Substitutions in a minibinder designed against a pyridoxamine 5'-phosphate oxidase N-terminal domain-containing protein

The target was a pyridoxamine 5'-phosphate oxidase N-terminal domain-containing protein from Thermodesulfobacteriota.

Target sequence: MSKELQEISRILSEAPMCFIATMDGTQPRVRAFQFQFERDGKLWFCTARNKDVFKQLQANPAVEICAVKQDMTWLRLTGKMALADDMAVKERVLAAQPLIKGIYGSADNPVFASLCLEHGEYVIADFSGNPPRKGMF

Starting binder sequence: GSVLENIEQFLAVQKLIEILKELEEKNPEAREAAEEALELLENDSEGFVDKVRELLENHPIEEELRKEMKKNLKKVDGKNYKKIAEEIL

The two are predicted to dock like this:
Amino acid sequence: MSKELQEISRILSEAPMCFIATMDGTQPRVRAFQFQFERDGKLWFCTARNKDVFKQLQANPAVEICAVKQDMTWLRLTGKMALADDMAVKERVLAAQPLIKGIYGSADNPVFASLCLEHGEYVIADFSGNPPRKGMF
Amino acid sequence: GSVLENIEQFLAVQKLIEILKELEEKNPEAREAAEEALELLENDSEGFVDKVRELLENHPIEEELRKEMKKNLKKVDGKNYKKIAEEIL
């Protein structure tokens, strides 16, 4: 795991939640998401296949993710969200997250989907007066 | 509820879960009640809130954790938090 991906994963984990922007045709949409974890060089999330966000990602995988830590460090990621249906990831999520387990029940639930972001660009900024850090991951 | 209130409620539930896992791991006197509360998240969302309240009333808990649990529990509506969680998760 690169140093960049390690830092990105740490920021996503420390932020209370993140927000993911997607495209609905030409209309941007945004909603809250919970970052789950990094695994195999990928940043993992979950959702339901019957949500509008899933349909939007099927049509256009381009995303921007914004997260803000309590110390006001903030992260923006851009990239393409893969609609990867990974059973091991879903099983790990259910084992760790009773609330998610209550919603979906099992990794076999056809509504329960895993999503990942593997590559893209990042911007990390804060109020230190230093310029934003930018790069690829 | 407002968007901000919905976000606060979601985060409050997540904090309660974190505390319950800590109690389950580290507090023998509260362990069984904490485990039961976590199981209710899967099956009985209104029962979850009631069980957390019962735990606070009937089990010895470190004072700082007790205060944190009370603070977060006040933000949670047993009939509403699961719907909010479904929108985020």
């Amino acid at each position: 795991m690169s140093k960049e991906l390690q830092e990105i994963s740490r920021i996503l984990s420390e932020a209370p939640m993140c927000f993911i922007a997607t495209m609905d045709g030409t209309q941007p949409r945004v909603r809250a998401f919970q970052f789950q974890f990094e695994r195999d060089g990928k940043l993992w999330f979950c959702t339901a296949r019957n949500k509008d966000v899933f349909k939007q990602l099927q049509a256009n995988p381009a995303v921007e993710i914004c997260a803000v830590k309590q110390d006001m460090t903030w992260l923006r990621l851009t990239g393409k969200m893969a609609l990867a249906d990974d059973m091991a990831v879903k099983e790990r999520v259910l084992a760790a997250q009773p609330l998610i387990k209550g919603i979906y029940g099992s990794a076999d639930n056809p509504v329960f989907a895993s999503l990942c972001l593997e590559h893209g660009e990042y911007v990390i900024a804060d109020f230190s007066g230093n310029p934003p850090r930018k790069g690829m991951f | 509820g407002s968007v901000l209130e919905n976000i606060e409620q979601f985060l409050a539930v997540q904090k309660l879960i974190e505390i319950l896992k800590e109690l389950e791991e580290k507090n023998p006197e509260a362990r069984e009640a904490a485990e039961e509360a976590l199981e209710l998240l899967e099956n009985d969302s209104e029962g979850f809130v009631d069980k957390v309240r019962e735990l606070l009333e009937n089990h010895p808990i470190e004072e700082e954790l007790r205060k944190e649990m009370k603070k977060n529990l006040k933000k949670v509506d047993g009939k509403n938090y699961k719907k909010i969680a479904e929108e985020i998760l």

All structures were generated by a model, and binding effects were predicted from them rather than measured.

Grafting E22Y/E24K/Y81H/K82M onto the starting design left its predicted grip on the target about the same. In binder helix 5, His81 lost the packing of Tyr81 against target Leu99, while Met82 rested on target Gly102 in place of the hydrogen bond from Lys82 to that residue's backbone. Positions 22 and 24 in helix 1 made no lasting target contact. Binder Gln14 gained packing on Leu99, so gains and losses may have cancelled. The starting design remained the running best.

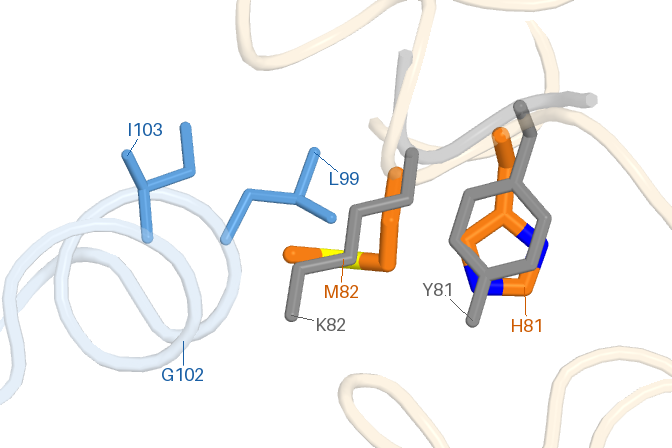
K82M and Y81H, with old side chains in gray and new ones in orange, beside target Leu99, Gly102 and Ile103 in blue. Each close-up shows one of several predicted models, with close polar atoms joined by dashes; some don't hold up in repeat predictions, and the text doesn't count them.

Against the target, the Q14M/I17W/E42N/A85G form was predicted to perform worse than the running best. Binder Ile17 in helix 1 and Ala85 in helix 5 had both lain against target Leu99, and neither Trp17 nor Gly85 did so. Met14 reached that leucine, and Asn42 in helix 2 hydrogen bonded to the backbone of target Pro98, but these gains apparently fell short. Glycine may also have destabilized helix 5. The variant was discarded.

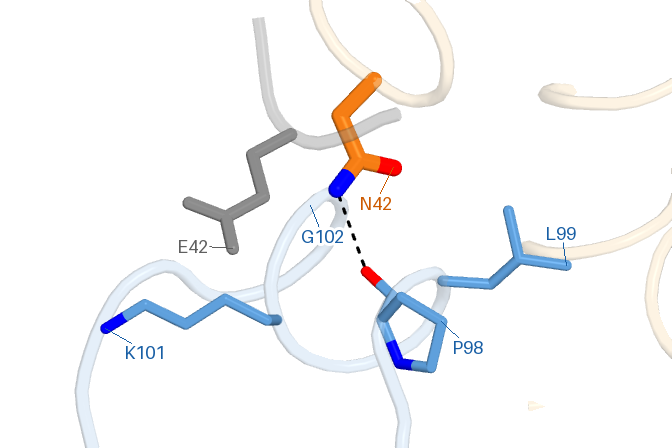
E42N shown with target Pro98, Leu99, Lys101 and Gly102.

Scoring I7V/I88K suggested poorer predicted binding to the target, and the pair was not kept. In binder helix 1, the shorter Val7 lost the packing that Ile7 had made on target Met17 and Phe19. In helix 5, Lys88 gave up the contacts of Ile88 with target Ala32 and Phe33 and only grazed target Lys51. Both substitutions thinned the hydrophobic packing, and placing two lysines close together may have added repulsion.

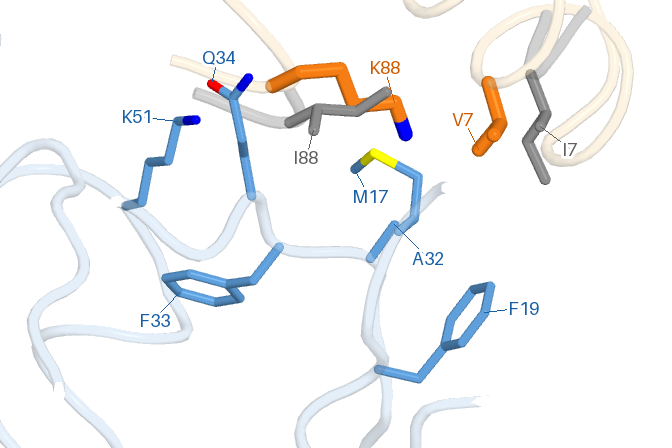
I88K and I7V near target Met17, Phe19, Ala32, Phe33 and Lys51.

Adding L11I/Q14N to the running best left its modelled grip essentially unchanged. Binder Ile11 covered target Pro16 and Met17 as Leu11 had, and Asn14, like Gln14, only skirted target Gln34, Gln97 and Leu99. Each of these helix 1 substitutions preserved both side-chain character and contacts, which probably explained the result. Neither was carried forward.

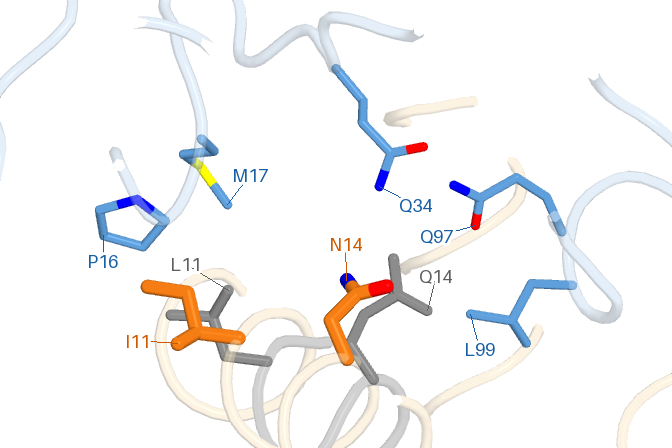
L11I and Q14N with target Pro16, Met17, Gln34, Gln97 and Leu99.

The E42H/I88P form was predicted to perform far worse against the target than the running best and was rejected. Binder Glu42 had touched target Lys101, and Ile88 had covered target Ala32 and Phe33, but the variant could not be placed reliably, so its contacts were unknown. Proline lacks the amide hydrogen used in helical hydrogen bonding and may have distorted the end of helix 5, although its effect was not separated from that of His42.

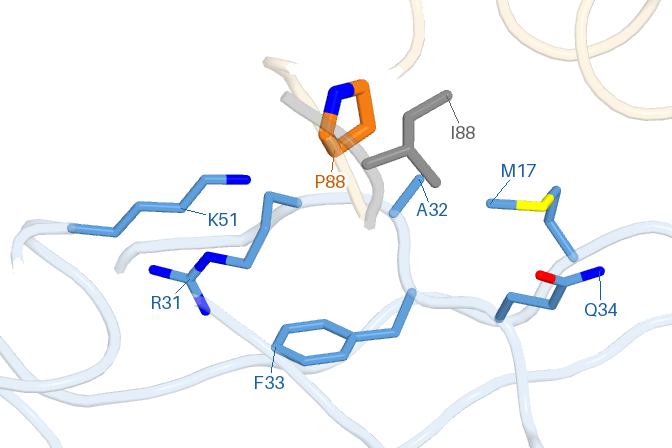
I88P alongside target Met17, Ala32, Phe33, Gln34 and Lys51.

Scoring K82M alone pointed to better predicted binding, and this variant became the running best. Binder Met82 lost the lysine's hydrogen bond to the backbone of target Gly102 and only brushed target Leu99 and Ile103. Elsewhere, binder Gln14 gained a hydrogen bond to target Gln34 and packing on Leu99, while binder Glu42 left target Lys101. An uncharged side chain may have suited these hydrophobic surroundings better. The result also implied that the companions of K82M in the first variant, perhaps Y81H, had offset its benefit.

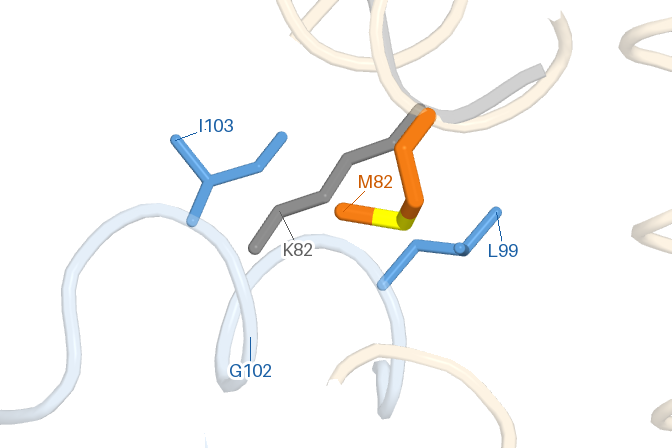
K82M next to target Leu99, Gly102 and Ile103.

Grafting G1S/F10L onto the running best improved its predicted grip, and both substitutions were carried forward. The contacts did not explain the gain. The binder's first residue had no stable target contact in either form, and Leu10 in helix 1 only skimmed target Met17 and Leu99, whereas Phe10 had packed against Met17. Binder Lys21 also lost its hydrogen bond to the backbone of target Ala96.

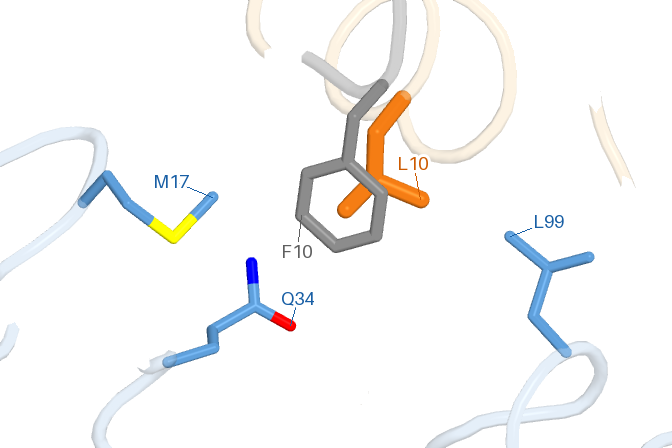
F10L with target Met17, Gln34 and Leu99.

Against the target, the I17Y/I88V form was computed to fare worse than the running best and was set aside. Binder Tyr17 retained target Pro98 but lost Leu99, just as Trp17 had, suggesting that large aromatic rings fitted this site less well than isoleucine. Val88, shorter by one carbon, made only glancing contact with target Met17 and Ala32, where Ile88 sat in the running best. Either substitution could have been responsible.

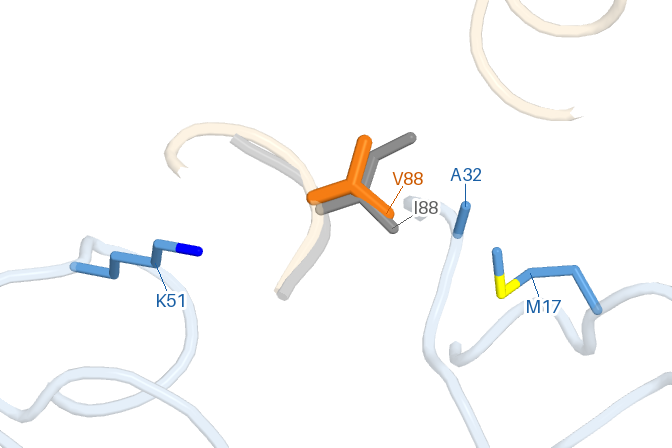
I88V beside target Met17, Ala32 and Lys51.

Scoring L16I/E24V/K70E/E87K suggested little change in predicted binding, so the running best stood. Binder positions 16 and 24 in helix 1 and 70 in helix 4 had no persistent target contact before or after. Position 87 in helix 5 hydrogen bonded to target Lys51 through its own backbone, and that bond survived the reversal of side-chain charge.

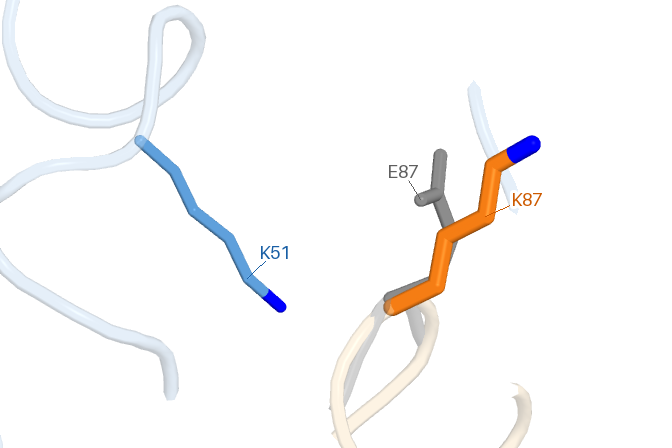
E87K and target Lys51.

Introducing A85M into the running best greatly loosened its predicted grip, and alanine was retained. Binder Met85 still lay against target Leu99, but binder Tyr81 lost that leucine, Lys21 lost target Pro98 and Ile88 lost target Ala32. Such scattered losses from one substitution suggested that position 85 had little spare room, so that a long side chain pushed the surfaces apart despite being hydrophobic.

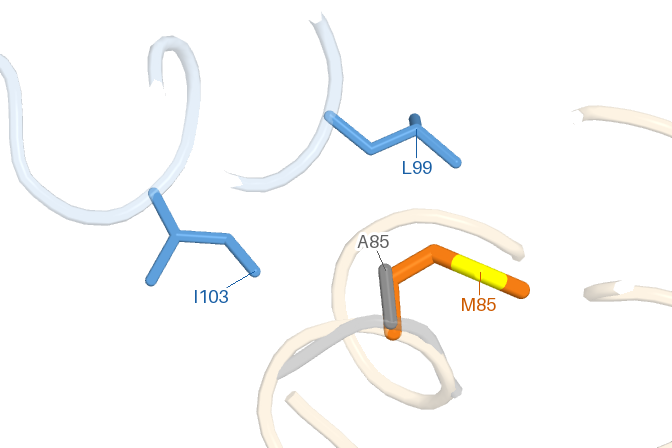
A85M near target Leu99 and Ile103.

The E87K form was predicted to perform on a par with the running best and was not adopted. The backbone hydrogen bond from binder position 87 to target Lys51 persisted, and no other contact changed. Tested alone, the substitution indicated that a negative charge here contributed little, despite the nearby target lysine.

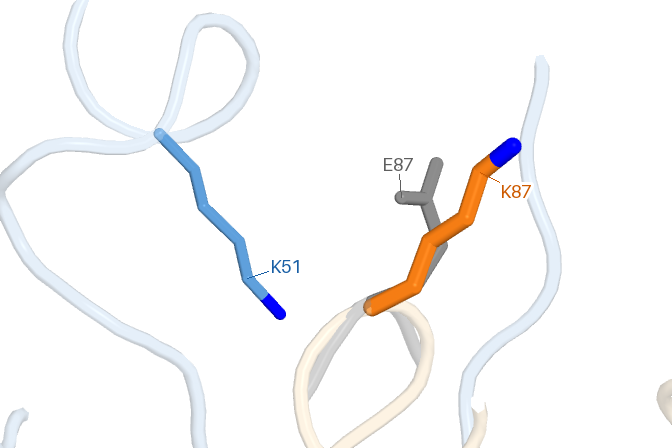
Close-up of E87K with target Lys51.

Scoring K21I/L41I/E87Q/I88V indicated poorer predicted binding, leaving the running best in place. Binder Lys21 in helix 1 and Leu41 in helix 2 had both pressed on target Pro98. Ile21 scarcely reached it, and Ile41 kept only target Leu99. Gln87 preserved the backbone bond to target Lys51, and Val88 this time held target Met17 and Ala32. Reduced coverage of Pro98 was a plausible cause, though the smaller valine may also have contributed.

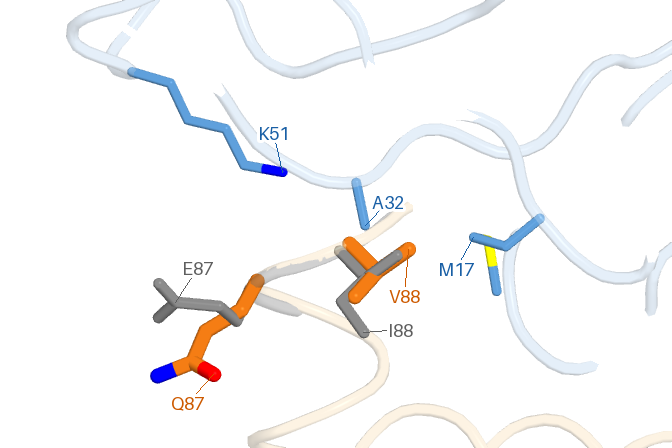
I88V and E87Q with target Met17, Ala32 and Lys51.

Grafting L89K onto the running best sharply weakened its modelled grip, and the variant was dropped. Leu89, the binder's C-terminal residue, had nestled among target Gln34, Ile100 and Ile103. Lys89 kept the backbone hydrogen bond to target Tyr104, lay along target Leu99 and Ile100 and hydrogen bonded to Gln34, but it lost Ile103, and binder Gln14 lost its own bond to Gln34. The new polar contact probably could not repay the cost of placing a charge among hydrophobic side chains.

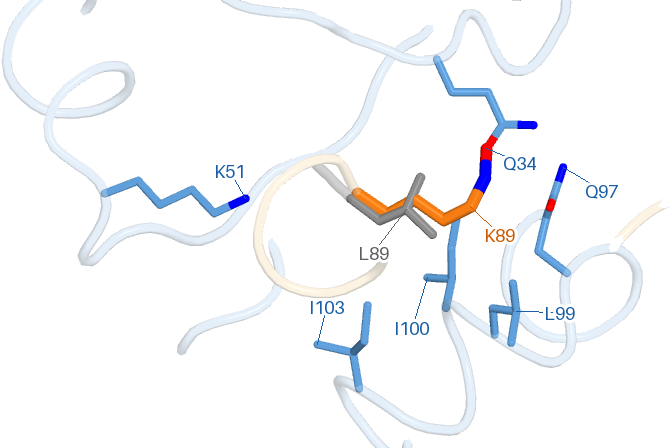
L89K among target Gln34, Leu99, Ile100 and Ile103.

Against the target, the A85S form was computed to be about level with the running best, which kept its alanine. Binder Ser85 sat against target Leu99 as Ala85 had, without disturbing other contacts. Set beside the methionine result, this suggested that small size mattered more at this position than strict hydrophobicity.

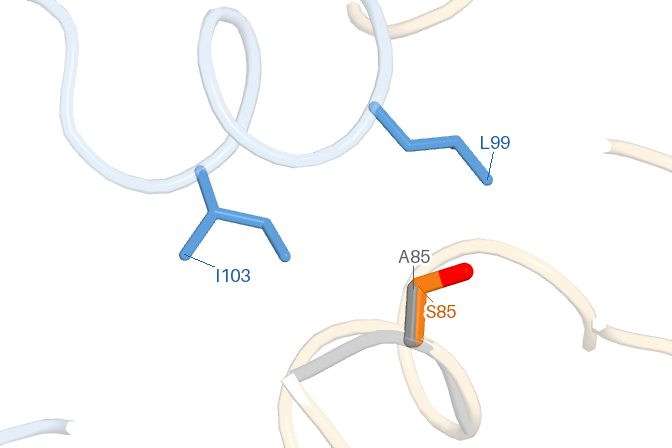
A85S beside target Leu99 and Ile103.

Scoring L10E/K21R/L41K/E86Y suggested far poorer predicted binding, and none of these was kept. No dependable model of the complex emerged, so only the old contacts offered clues. Binder Leu10 had lain near target Met17 and Leu99, and Leu41 on target Pro98 and Leu99, both nonpolar settings likely to disfavor charge. Tyr86 also added bulk in helix 5, where Glu86 had met target Ile103 and bonded through its backbone to target Lys51.

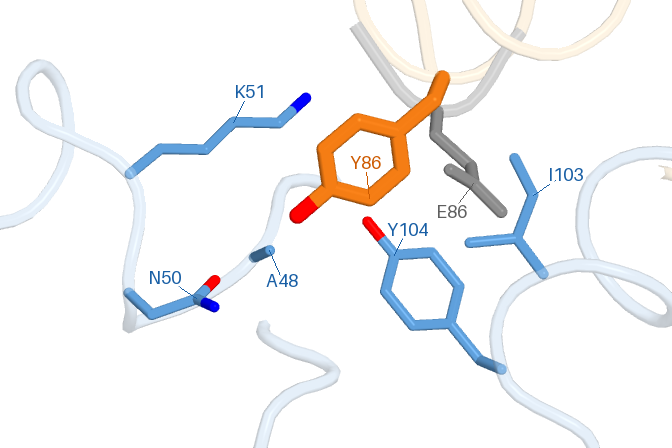
E86Y with target Ala48, Asn50, Lys51, Ile103 and Tyr104.

Placing I7M/I17A/Y81A/I88E on the running best greatly loosened its predicted grip, and the variant was discarded. Binder Met7 maintained contact with target Met17 and Phe19. However, Ala17 lost target Pro98 and Leu99, Ala81 hardly reached Leu99, and Glu88 only grazed target Ala32 and Lys51. The backbone bond from binder Glu87 to Lys51 also disappeared. Removing nonpolar surface from helices 1 and 5 together probably accounted for the large decline.

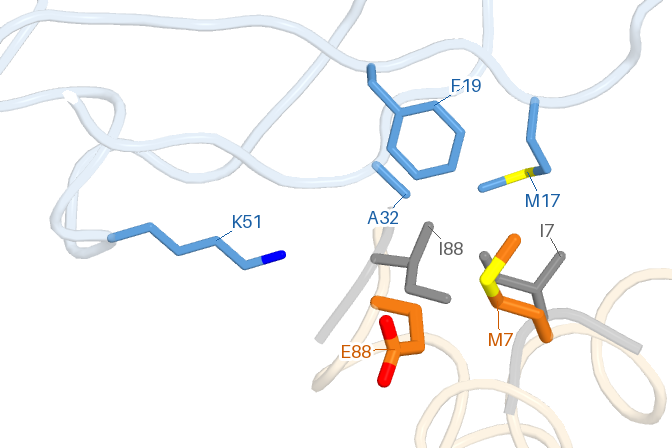
I7M and I88E near target Met17, Phe19, Ala32 and Lys51.

The I88V/L89M form was predicted to perform far worse than the running best and was not retained. Binder Val88 contacted target Met17, Ala32 and Phe33. Met89 kept target Ile100 and the backbone bond to target Tyr104, but exchanged packing on Gln34 and Ile103 for Leu99. Lys89 had likewise lost Ile103, hinting that the branched shape of leucine mattered. Valine at 88 had also appeared only in poorer variants, however, so the loss could not be assigned to Met89 alone.

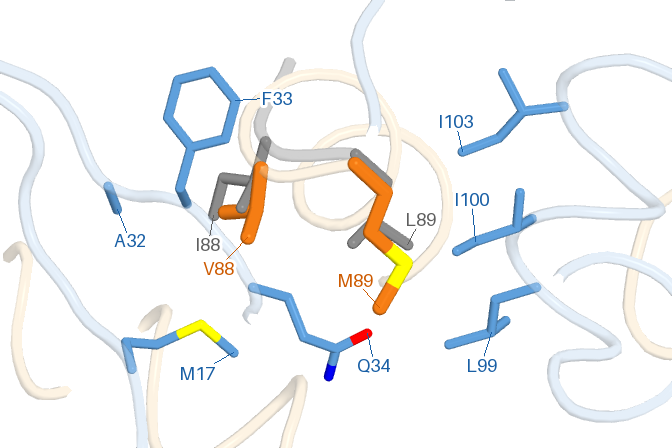
L89M and I88V with target Met17, Ala32, Gln34, Leu99, Ile100 and Ile103.

Scoring L10F/E29D/D44R/L65H suggested better predicted binding, making this variant the running best. The restored binder Phe10 packed against target Met17, and Arg44, in a binder loop, reached target Gly102, whereas Asp44 had made no lasting contact. Binder Lys21 regained its bond to the backbone of target Ala96, and Glu42 shifted from Gly102 to target Pro98 and Lys101. Asp29 in a loop and His65 in helix 4 stayed off the interface. Since the opposite change at position 10 had also accompanied a gain, phenylalanine could not be given the credit.

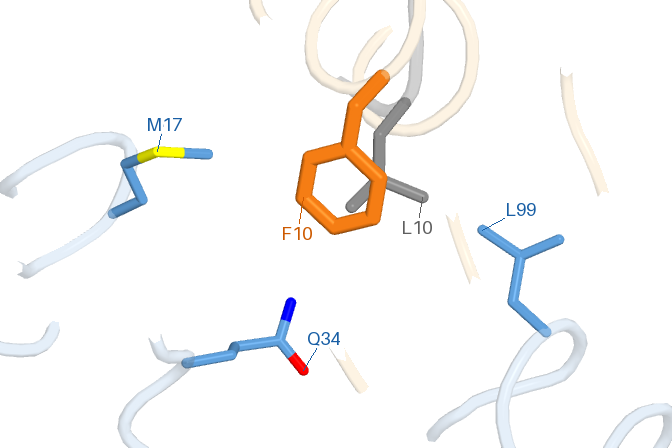
L10F alongside target Met17, Gln34 and Leu99.

This last variant was the best overall. It differed from the starting design by G1S/E29D/D44R/L65H/K82M and was predicted to bind far better, with a confidently modelled interface.

Final binder sequence: SSVLENIEQFLAVQKLIEILKELEEKNPDAREAAEEALELLENRSEGFVDKVRELLENHPIEEEHRKEMKKNLKKVDGKNYMKIAEEIL

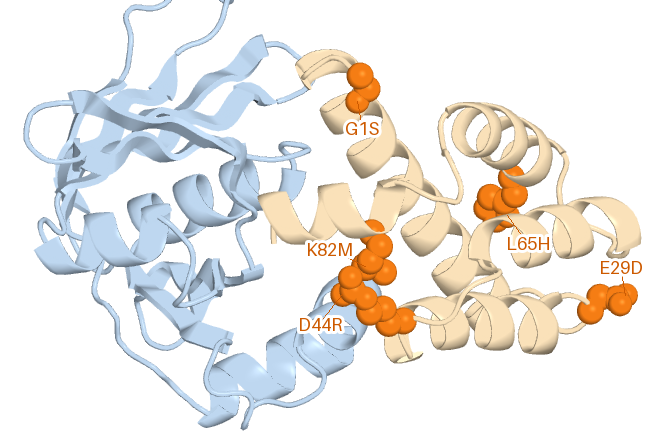
The whole final complex, with the target in pale blue, the binder in pale orange and side chains that differ from the start as orange spheres.

Overall, the predictions favored a closely fitted, largely nonpolar surface around target Pro98 and Leu99, supplied by binder Val13, Ile17, Leu41, Tyr81, Met82 and Ala85 and edged by Lys21, Glu42 and Arg44. Binder Ile7, Phe10 and Leu11 provided hydrophobic cover for target Met17, with leucine at 10 and isoleucine at 11 also accommodated. At the binder's C terminus, the predictions favored Ile88 against target Ala32 and Leu89 against target Ile100 and Ile103, together with hydrogen bonds from the binder backbone to target Lys51 and Tyr104.

Single substitutions gave the clearest predicted preferences in the binder: methionine over lysine at 82, a small alanine or serine rather than methionine at 85, either charge at 87, and leucine rather than lysine at 89. With less certainty, the combined variants argued against large aromatic residues or alanine at 17, glycine at 85, methionine at 89, valine or proline at 88, and charged side chains at 10, 41 or 88.